# Editing a nanobody against a Lachnospiraceae transcriptional regulator

A leucine on one of the target's strands, ringed by phenylalanines from the starting nanobody, was the most distinctive residue of this site. The target was a Lachnospiraceae transcriptional regulatory protein, C-terminal domain protein.

Target sequence: MVLKRNPEERYMVGELTLYPDRKQVFTGKTEISLTAKEYQLLEYLMRNQGQVLTKENILETIWGVDGQFVVDNTVSVTINRLRRKIEPDGERQGYIQNVFGLGYRIGEKER

Starting nanobody: EVQLVESGGGLVQAGGFLRLSCELRGSISGPVVDAWFRQAPGKEREFVAGMLSSGFYAEFVKGRFTISRDNAKSTVYLQMSSLKPEDTAIYFCARFRLDPSGGIISLSDYWGRGTQVTVSS

Here is the predicted structure of the unmutated complex.
């Protein structure tokens, strides 16, 4: 009996690659170590690449029931920690973009 | 055709109150997020408040503003209190359609023309 595996599911933005089955993230060939919340946030963004996810949706999706016990700036702090780990060194807008303070989206860097 | 119409802006003294209204004329299919933004002269447009299952706010609001929705009137309100001169801006309402994953389909869809709020000291 020969079973053909489906190609492994992955999400890509620029040099960033996320493998949800393995819960692993790479920039190029280098694996990036993320906390559980950072990984969950990145996966949510990458599954919805190019779409603005509101801070309320992020809080509910990632923190769910526990969201009532976190501080008001939890989403922004987690976003900043994630950026420091996945973004190329730079002072330019990276992969994760703040959209008017409404929410965040992930996409390729502007020029 | 869809139109969002803001009202309730004006001149108010510091510490005062205003209630902004945003009436939907027409209909929008599917779930939406309602939002208020503002833009002061020479500054970028910034998020103020949004309404999904509950209200959520920019950090600068610090409990001074409350967003609410009256579905029977197709109207969203922004109740503003403890107004400061820094709150002086044109306030815009918006409604963005959501896909099933909770993502905003387009940020260019539905915007009002804005209403001026001026807070004097």
């Amino acid at each position: 009996m020969v079973l053909k595996r489906n190609p492994e599911e992955r999400y890509m933005v620029g040099e960033l690659t996320l493998y949800p089955d393995r819960k692993q993230v790479f920039t190029g060939k280098t694996e990036i170590s993320l906390t559980a919340k950072e990984y969950q946030l990145l996966e949510y963004l990458m599954r919805n690449q190019g779409q603005v996810l509101t801070k309320e949706n992020i809080l509910e999706t990632i923190w769910g029931v526990d969201g009532q016990f976190v501080v008001d700036n939890t989403v922004s702090v987690t976003i900043n920690r994630l950026r420091r780990k996945i973004e190329p060194d730079g002072e330019r807008q990276g992969y994760i973009q703040n959209v008017f303070g409404l929410g965040y989206r992930i996409g390729e860097k502007e020029r | 055709e869809v139109q969002l119409v803001e009202s309730g802006g004006g001149l108010v003294q510091a510490g005062g109150f205003l209630r902004l209204s945003c009436e939907l004329r027409g209909s929008i299919s599917g779930p939406v997020v309602d939002a208020w933004f503002r833009q002061a002269p020479g500054k970028e447009r910034e998020f103020v408040a949004g309404m999904l299952s509950s209200g959520f706010y920019a950090e600068f609001v610090k409990g001074r503003f409350t967003i609410s929705r009256d579905n029977a009137k197709s109207t969203v309100y922004l109740q503003m209190s403890s107004l400061k001169p820094e709150d002086t801006a044109i306030y815009f309402c918006a409604r963005f359609r959501l896909d099933p994953s909770g993502g905003i389909i387009s940020l260019s869809d539905y915007w009002g023309r804005g209403t001026q709020v001026t807070v004097s000291s």

All structures and outcomes here were computed, so they are plausible predictions that no experiment has checked. Numbering is sequential along each chain, with no antibody scheme.

Initially, that leucine, target L102, met the binder's F37, F47, F56, F96 and I104. Backbone hydrogen bonds joined binder F47 to target F100 and binder I104 to target V52, while CDR3 also reached the polar target residues N48, Q51 and N57. Each step edited the best design so far, called the parent.

## Step 1: G102F

The predicted verdict on G102F, in CDR3, was strongly destabilizing for binding. The glycine's backbone had hydrogen-bonded to target N57, and the variant could not be placed reliably. The loop may need glycine's flexibility, or lack room for a ring.

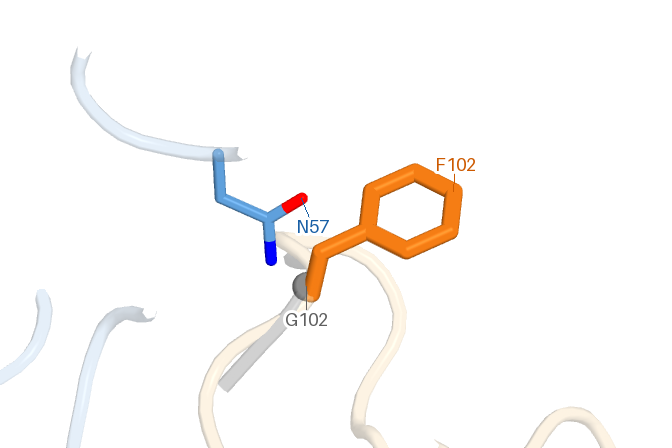
G102F beside target N57, with the old residue gray, the new side chain orange and the target blue. Each close-up shows one of several predicted models, with close polar atoms joined by dashes; only those that persist from model to model count as bonds in the text.

## Step 2: L107N

According to the prediction, L107N made the binder far worse at holding the target. This CDR3 leucine had rested against target V52, and with asparagine no convincing binding mode emerged. A polar amide probably covers a valine poorly.

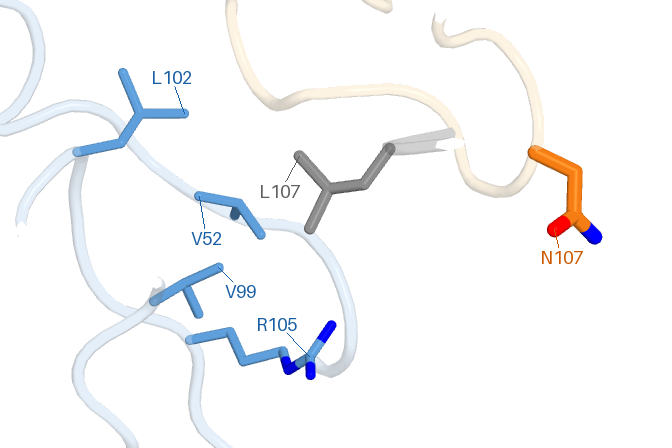
L107N overlaid on the parent's pose, with target V52, V99, L102 and R105.

## Step 3: F96M

Between the parent and F96M, the better predicted binder was the parent, by far. The CDR3 ring had leaned on target L102, whereas the variant's placement was uncertain. Methionine is also hydrophobic, so the ring's shape or rigidity may have mattered.

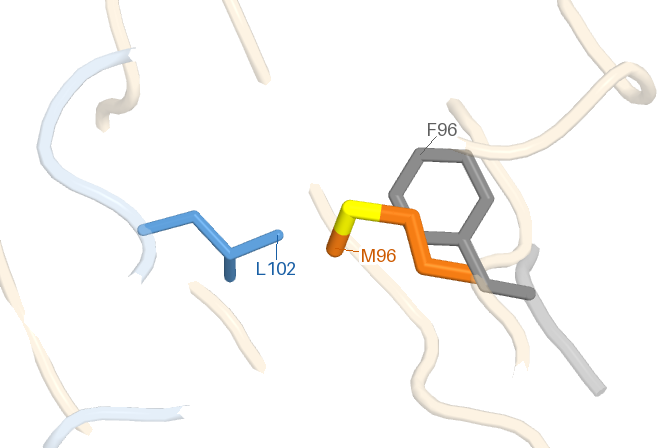
F96M overlaid on the parent's pose, with target L102.

## Step 4: S101Q

S101Q, also in CDR3, probably gave a worse binder. Serine had hydrogen-bonded to target N48; glutamine lost that bond and made a backbone one to target Y44. The longer side chain may have overshot the asparagine.

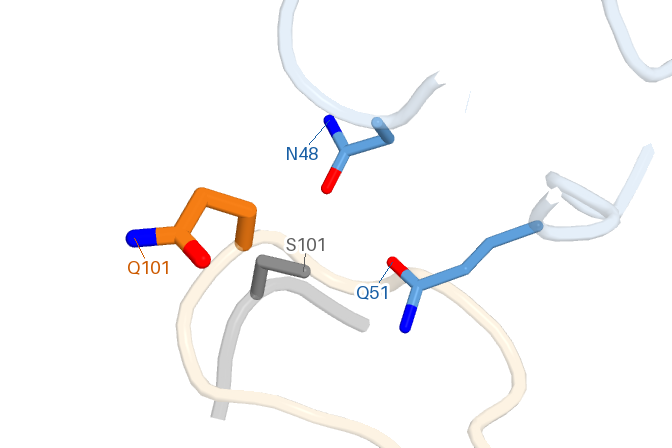
S101Q with target N48 and Q51.

## Step 5: F56H

For F56H, the predicted outcome was a large loss of affinity. This CDR2 phenylalanine had lain across target T54, E56 and L102, and histidine left the complex poorly defined. A smaller, more polar ring presumably covered that surface less well. The starting design remained the parent.

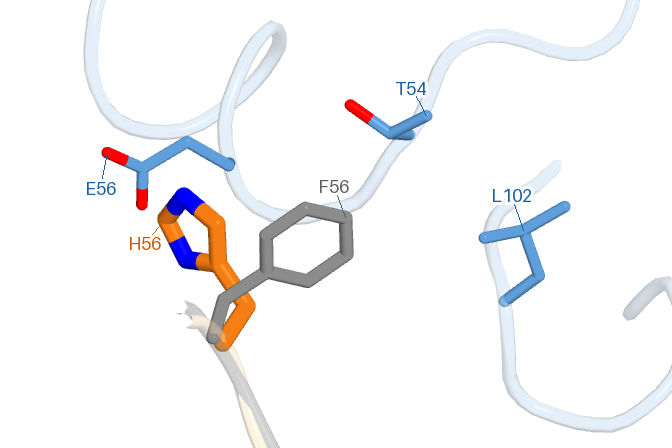
F56H overlaid on the parent's pose, with target T54, E56 and L102.

## Step 6: V33L+S101D+I105Y

The computed verdict on V33L+S101D+I105Y was stabilizing for binding, and the variant became the parent. In CDR1, L33 reached target L102, where valine had made no lasting contact. In CDR3, D101 kept the hydrogen bond to target N48 and packed against it, adding a salt bridge to target R47 and a backbone hydrogen bond to target Y44. Binder Y105 only grazed target Q51, replacing an isoleucine with no consistent partner.

Meanwhile, binder S54 lost its bond to target E56, and binder F96 and I104 eased off target L102. The charge pair and longer leucine plausibly outweighed this, though no edit can be credited alone.

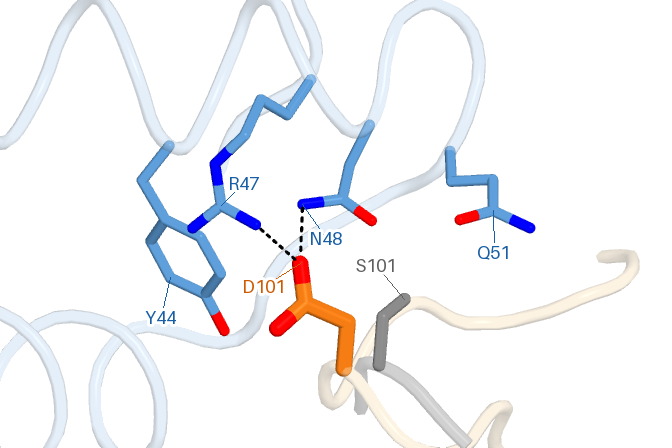
S101D with target Y44, R47, N48 and Q51.

## Step 7: D99L+G103Y+I104T

As modelled, D99L+G103Y+I104T left the binder much less able to hold the target, with no dependable pose. In the parent's CDR3, D99 had hydrogen-bonded to target Q51, G103 had skimmed target Q51, V52 and L53, and I104 had packed and paired backbones with target V52. Lost hydrogen bonding, crowding or poorer hydrophobic packing could each have contributed.

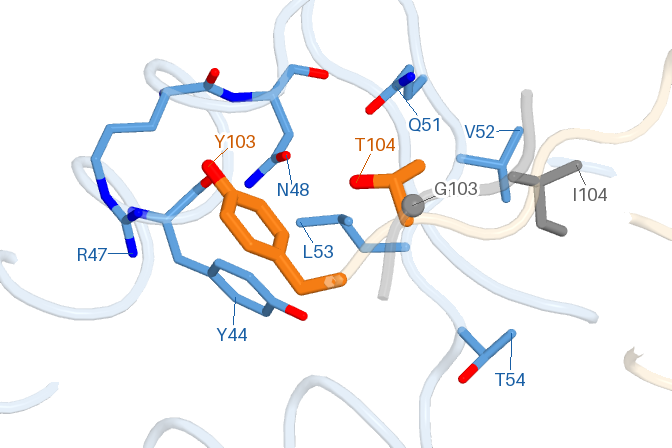
G103Y and I104T overlaid on the parent's pose, with target residues including Q51, V52 and L53.

## Step 8: L33N+D101P+G103R

Set against L33N+D101P+G103R, the parent was much the better predicted binder. The variant found no trustworthy orientation. It lacked the leucine on target L102 and the carboxylate on target R47, and carried a bulky cation in place of glycine. Proline might also have distorted CDR3, but these effects could not be separated.

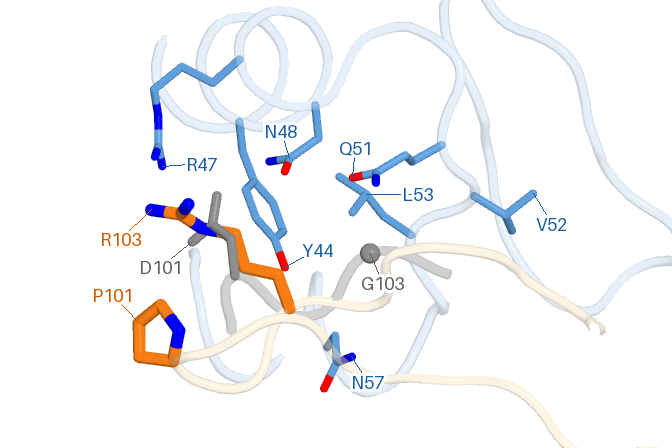
D101P and G103R overlaid on the parent's pose, with target residues including Y44, R47, N48 and Q51.

## Step 9: Y105V

Y105V probably made a better binder, and it was carried forward. Tyrosine and valine both merely brushed target Q51 from CDR3, so the contacts did not explain the gain.

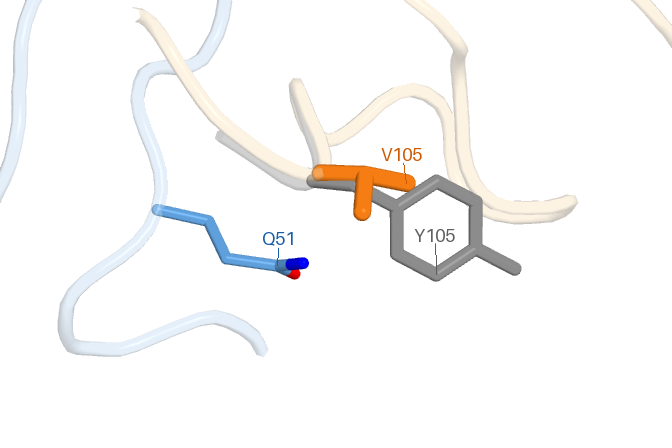
Y105V with target Q51.

## Step 10: D99N

The predicted outcome of D99N was a gain of affinity, and it joined the parent. This CDR3 residue kept its hydrogen bond to target Q51 and added one to target N48, while framework W111 settled against target F100. An amide can donate as well as accept hydrogen bonds, which likely suited the target's own amides better than a carboxylate did.

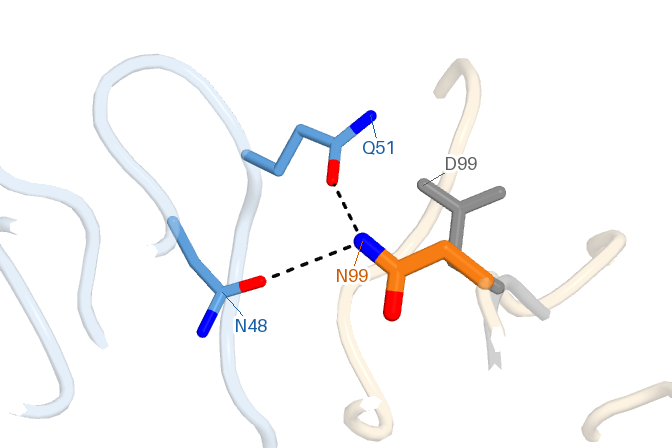
D99N with target N48 and Q51.

## Step 11: D101L

D101L was computed to be destabilizing for binding. Leucine kept the backbone bond to target Y44 and the packing on target N48, but gave up the salt bridge to R47, the hydrogen bond to N48 and the packing on Y44. Binder W111 also left target F100. Nonpolar contact apparently could not replace the carboxylate.

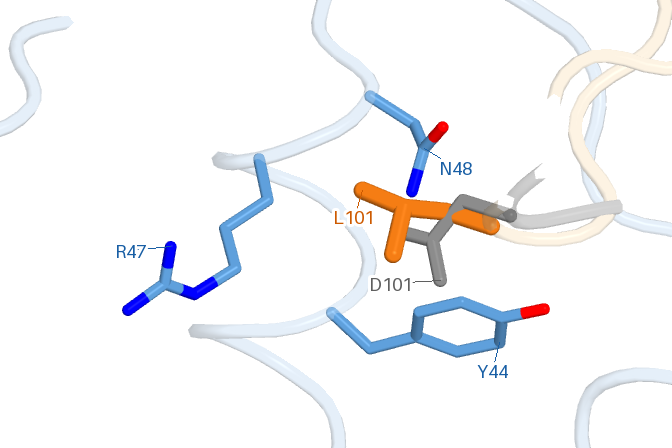
D101L with target Y44, R47 and N48.

## Step 12: D101F

By the prediction, D101F made the binder far worse at gripping the target. Only the backbone bond to target Y44 survived. Unlike leucine, the ring did not even pack against target N48, suggesting poor fit on top of the lost charge.

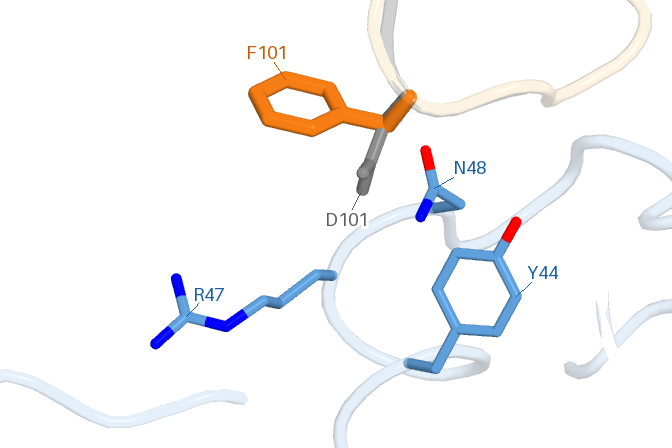
D101F with target Y44, R47 and N48.

## Step 13: F56L

Of the parent and F56L, the parent was expected to bind far better. Leucine lost target T54 and L102 and scarcely reached E56. In the framework, F37 came away from target L102 and W111 from target F100. Taken with F56H, this suggested that CDR2 needed a broad, nonpolar ring here.

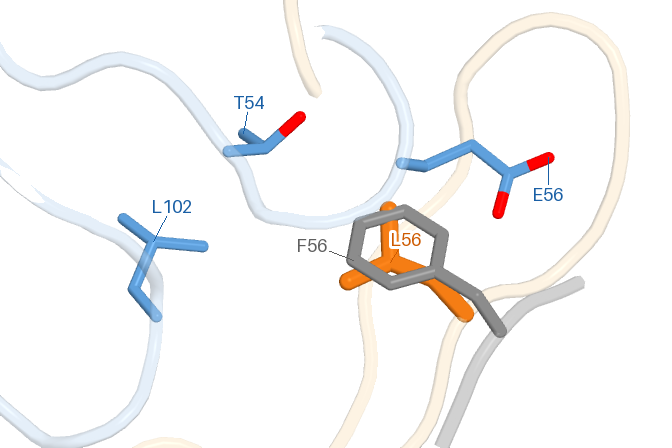
F56L with target T54, E56 and L102.

## Step 14: L52F+F56L+I104V

L52F+F56L+I104V was probably a much worse binder. In CDR2, F52 lost the leucine's packing on target E56, and L56 retained only E56. Binder V104 held on to target V52 but fell short of target L102, while binder S54 regained its bond to target E56. Since F56L alone had been very costly, the other edits could not be judged.

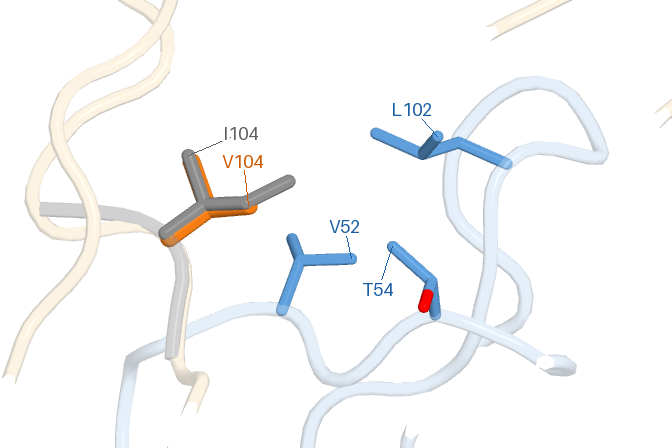
I104V with target V52, T54 and L102.

## Step 15: L52E+F96L+D101N

A large loss of affinity was predicted for L52E+F96L+D101N. Binder E52 lost contact with target E56, perhaps through charge repulsion. N101 kept only the hydrogen bond to target N48, and binder N99 lost its own bond to that residue. L96, like the parent's phenylalanine, hardly met target L102. New packing between binder L107 and target V99 evidently did not compensate.

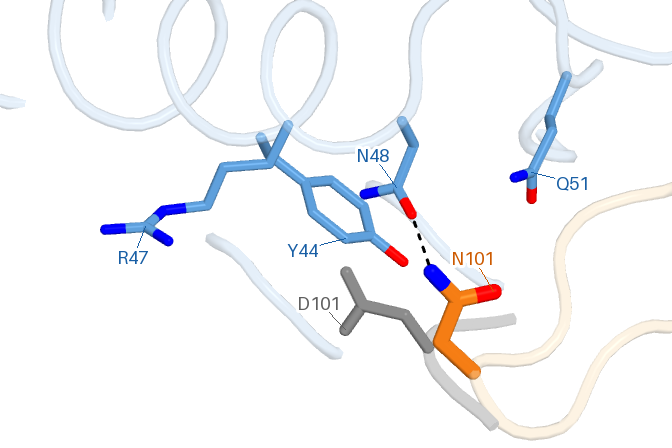
D101N with target Y44, R47, N48 and Q51.

## Step 16: L33V+D101P+G103I

The modelled verdict on L33V+D101P+G103I was severely destabilizing for binding, and the geometry was unresolved. The edits shortened the CDR1 side chain that reached target L102, removed the partner of target R47, and added bulk where glycine had skirted target N48, Q51, V52 and L53. Any of these might have been responsible.

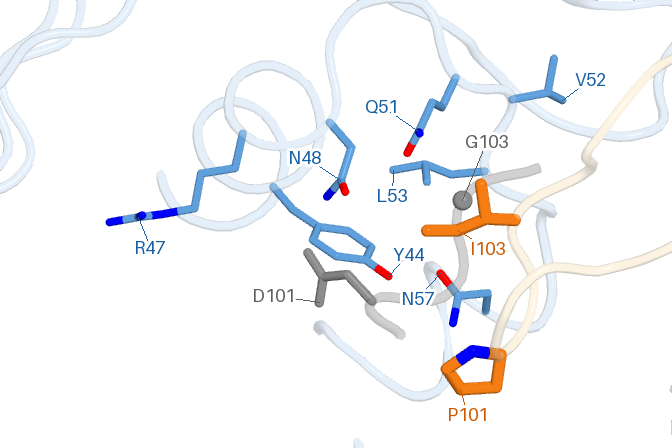
G103I and D101P overlaid on the parent's pose, with target residues including R47, N48, Q51 and V52.

## V33L+D99N+S101D+I105V and what the target wants

The best design came from step 10. It was predicted to bind far better than the start, with a confidently modelled interface.

Final nanobody: EVQLVESGGGLVQAGGFLRLSCELRGSISGPVLDAWFRQAPGKEREFVAGMLSSGFYAEFVKGRFTISRDNAKSTVYLQMSSLKPEDTAIYFCARFRLNPDGGIVSLSDYWGRGTQVTVSS

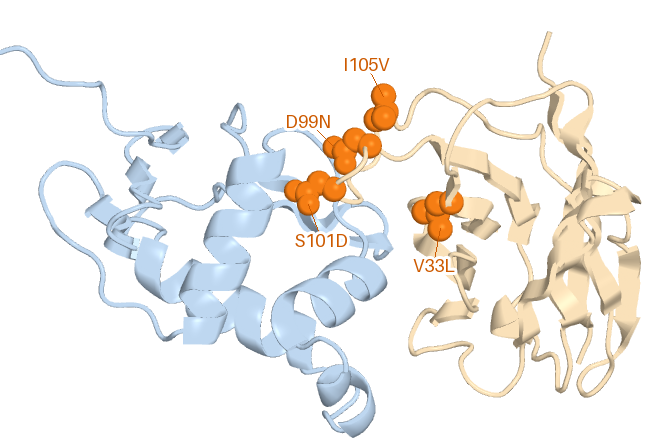
The final complex, with the target pale blue, the binder pale orange and the side chains changed from the start as orange spheres.

The predictions favor hydrophobic cover around target L102, supplied here by binder L33, F37, F47, F56 and I104, with framework F37, R45 and W111 against target F100. They favor phenylalanine at binder positions 56 and 96, and leucine at 107 against target V52. The best design also kept binder L52 on target E56 and the backbone pairings of binder F47 and I104.

At the polar patch, they favor an amide at binder position 99 for target N48 and Q51, and a short carboxylate at 101 for target R47 and N48. Binder position 102 is best left as glycine, and perhaps 103 too, although it was never edited alone. At binder 105, valine is preferred to tyrosine.

The predictions argue against smaller or more polar side chains at binder position 56, an amide at 107, hydrophobic replacements at 101, and bulk at these CDR3 glycines.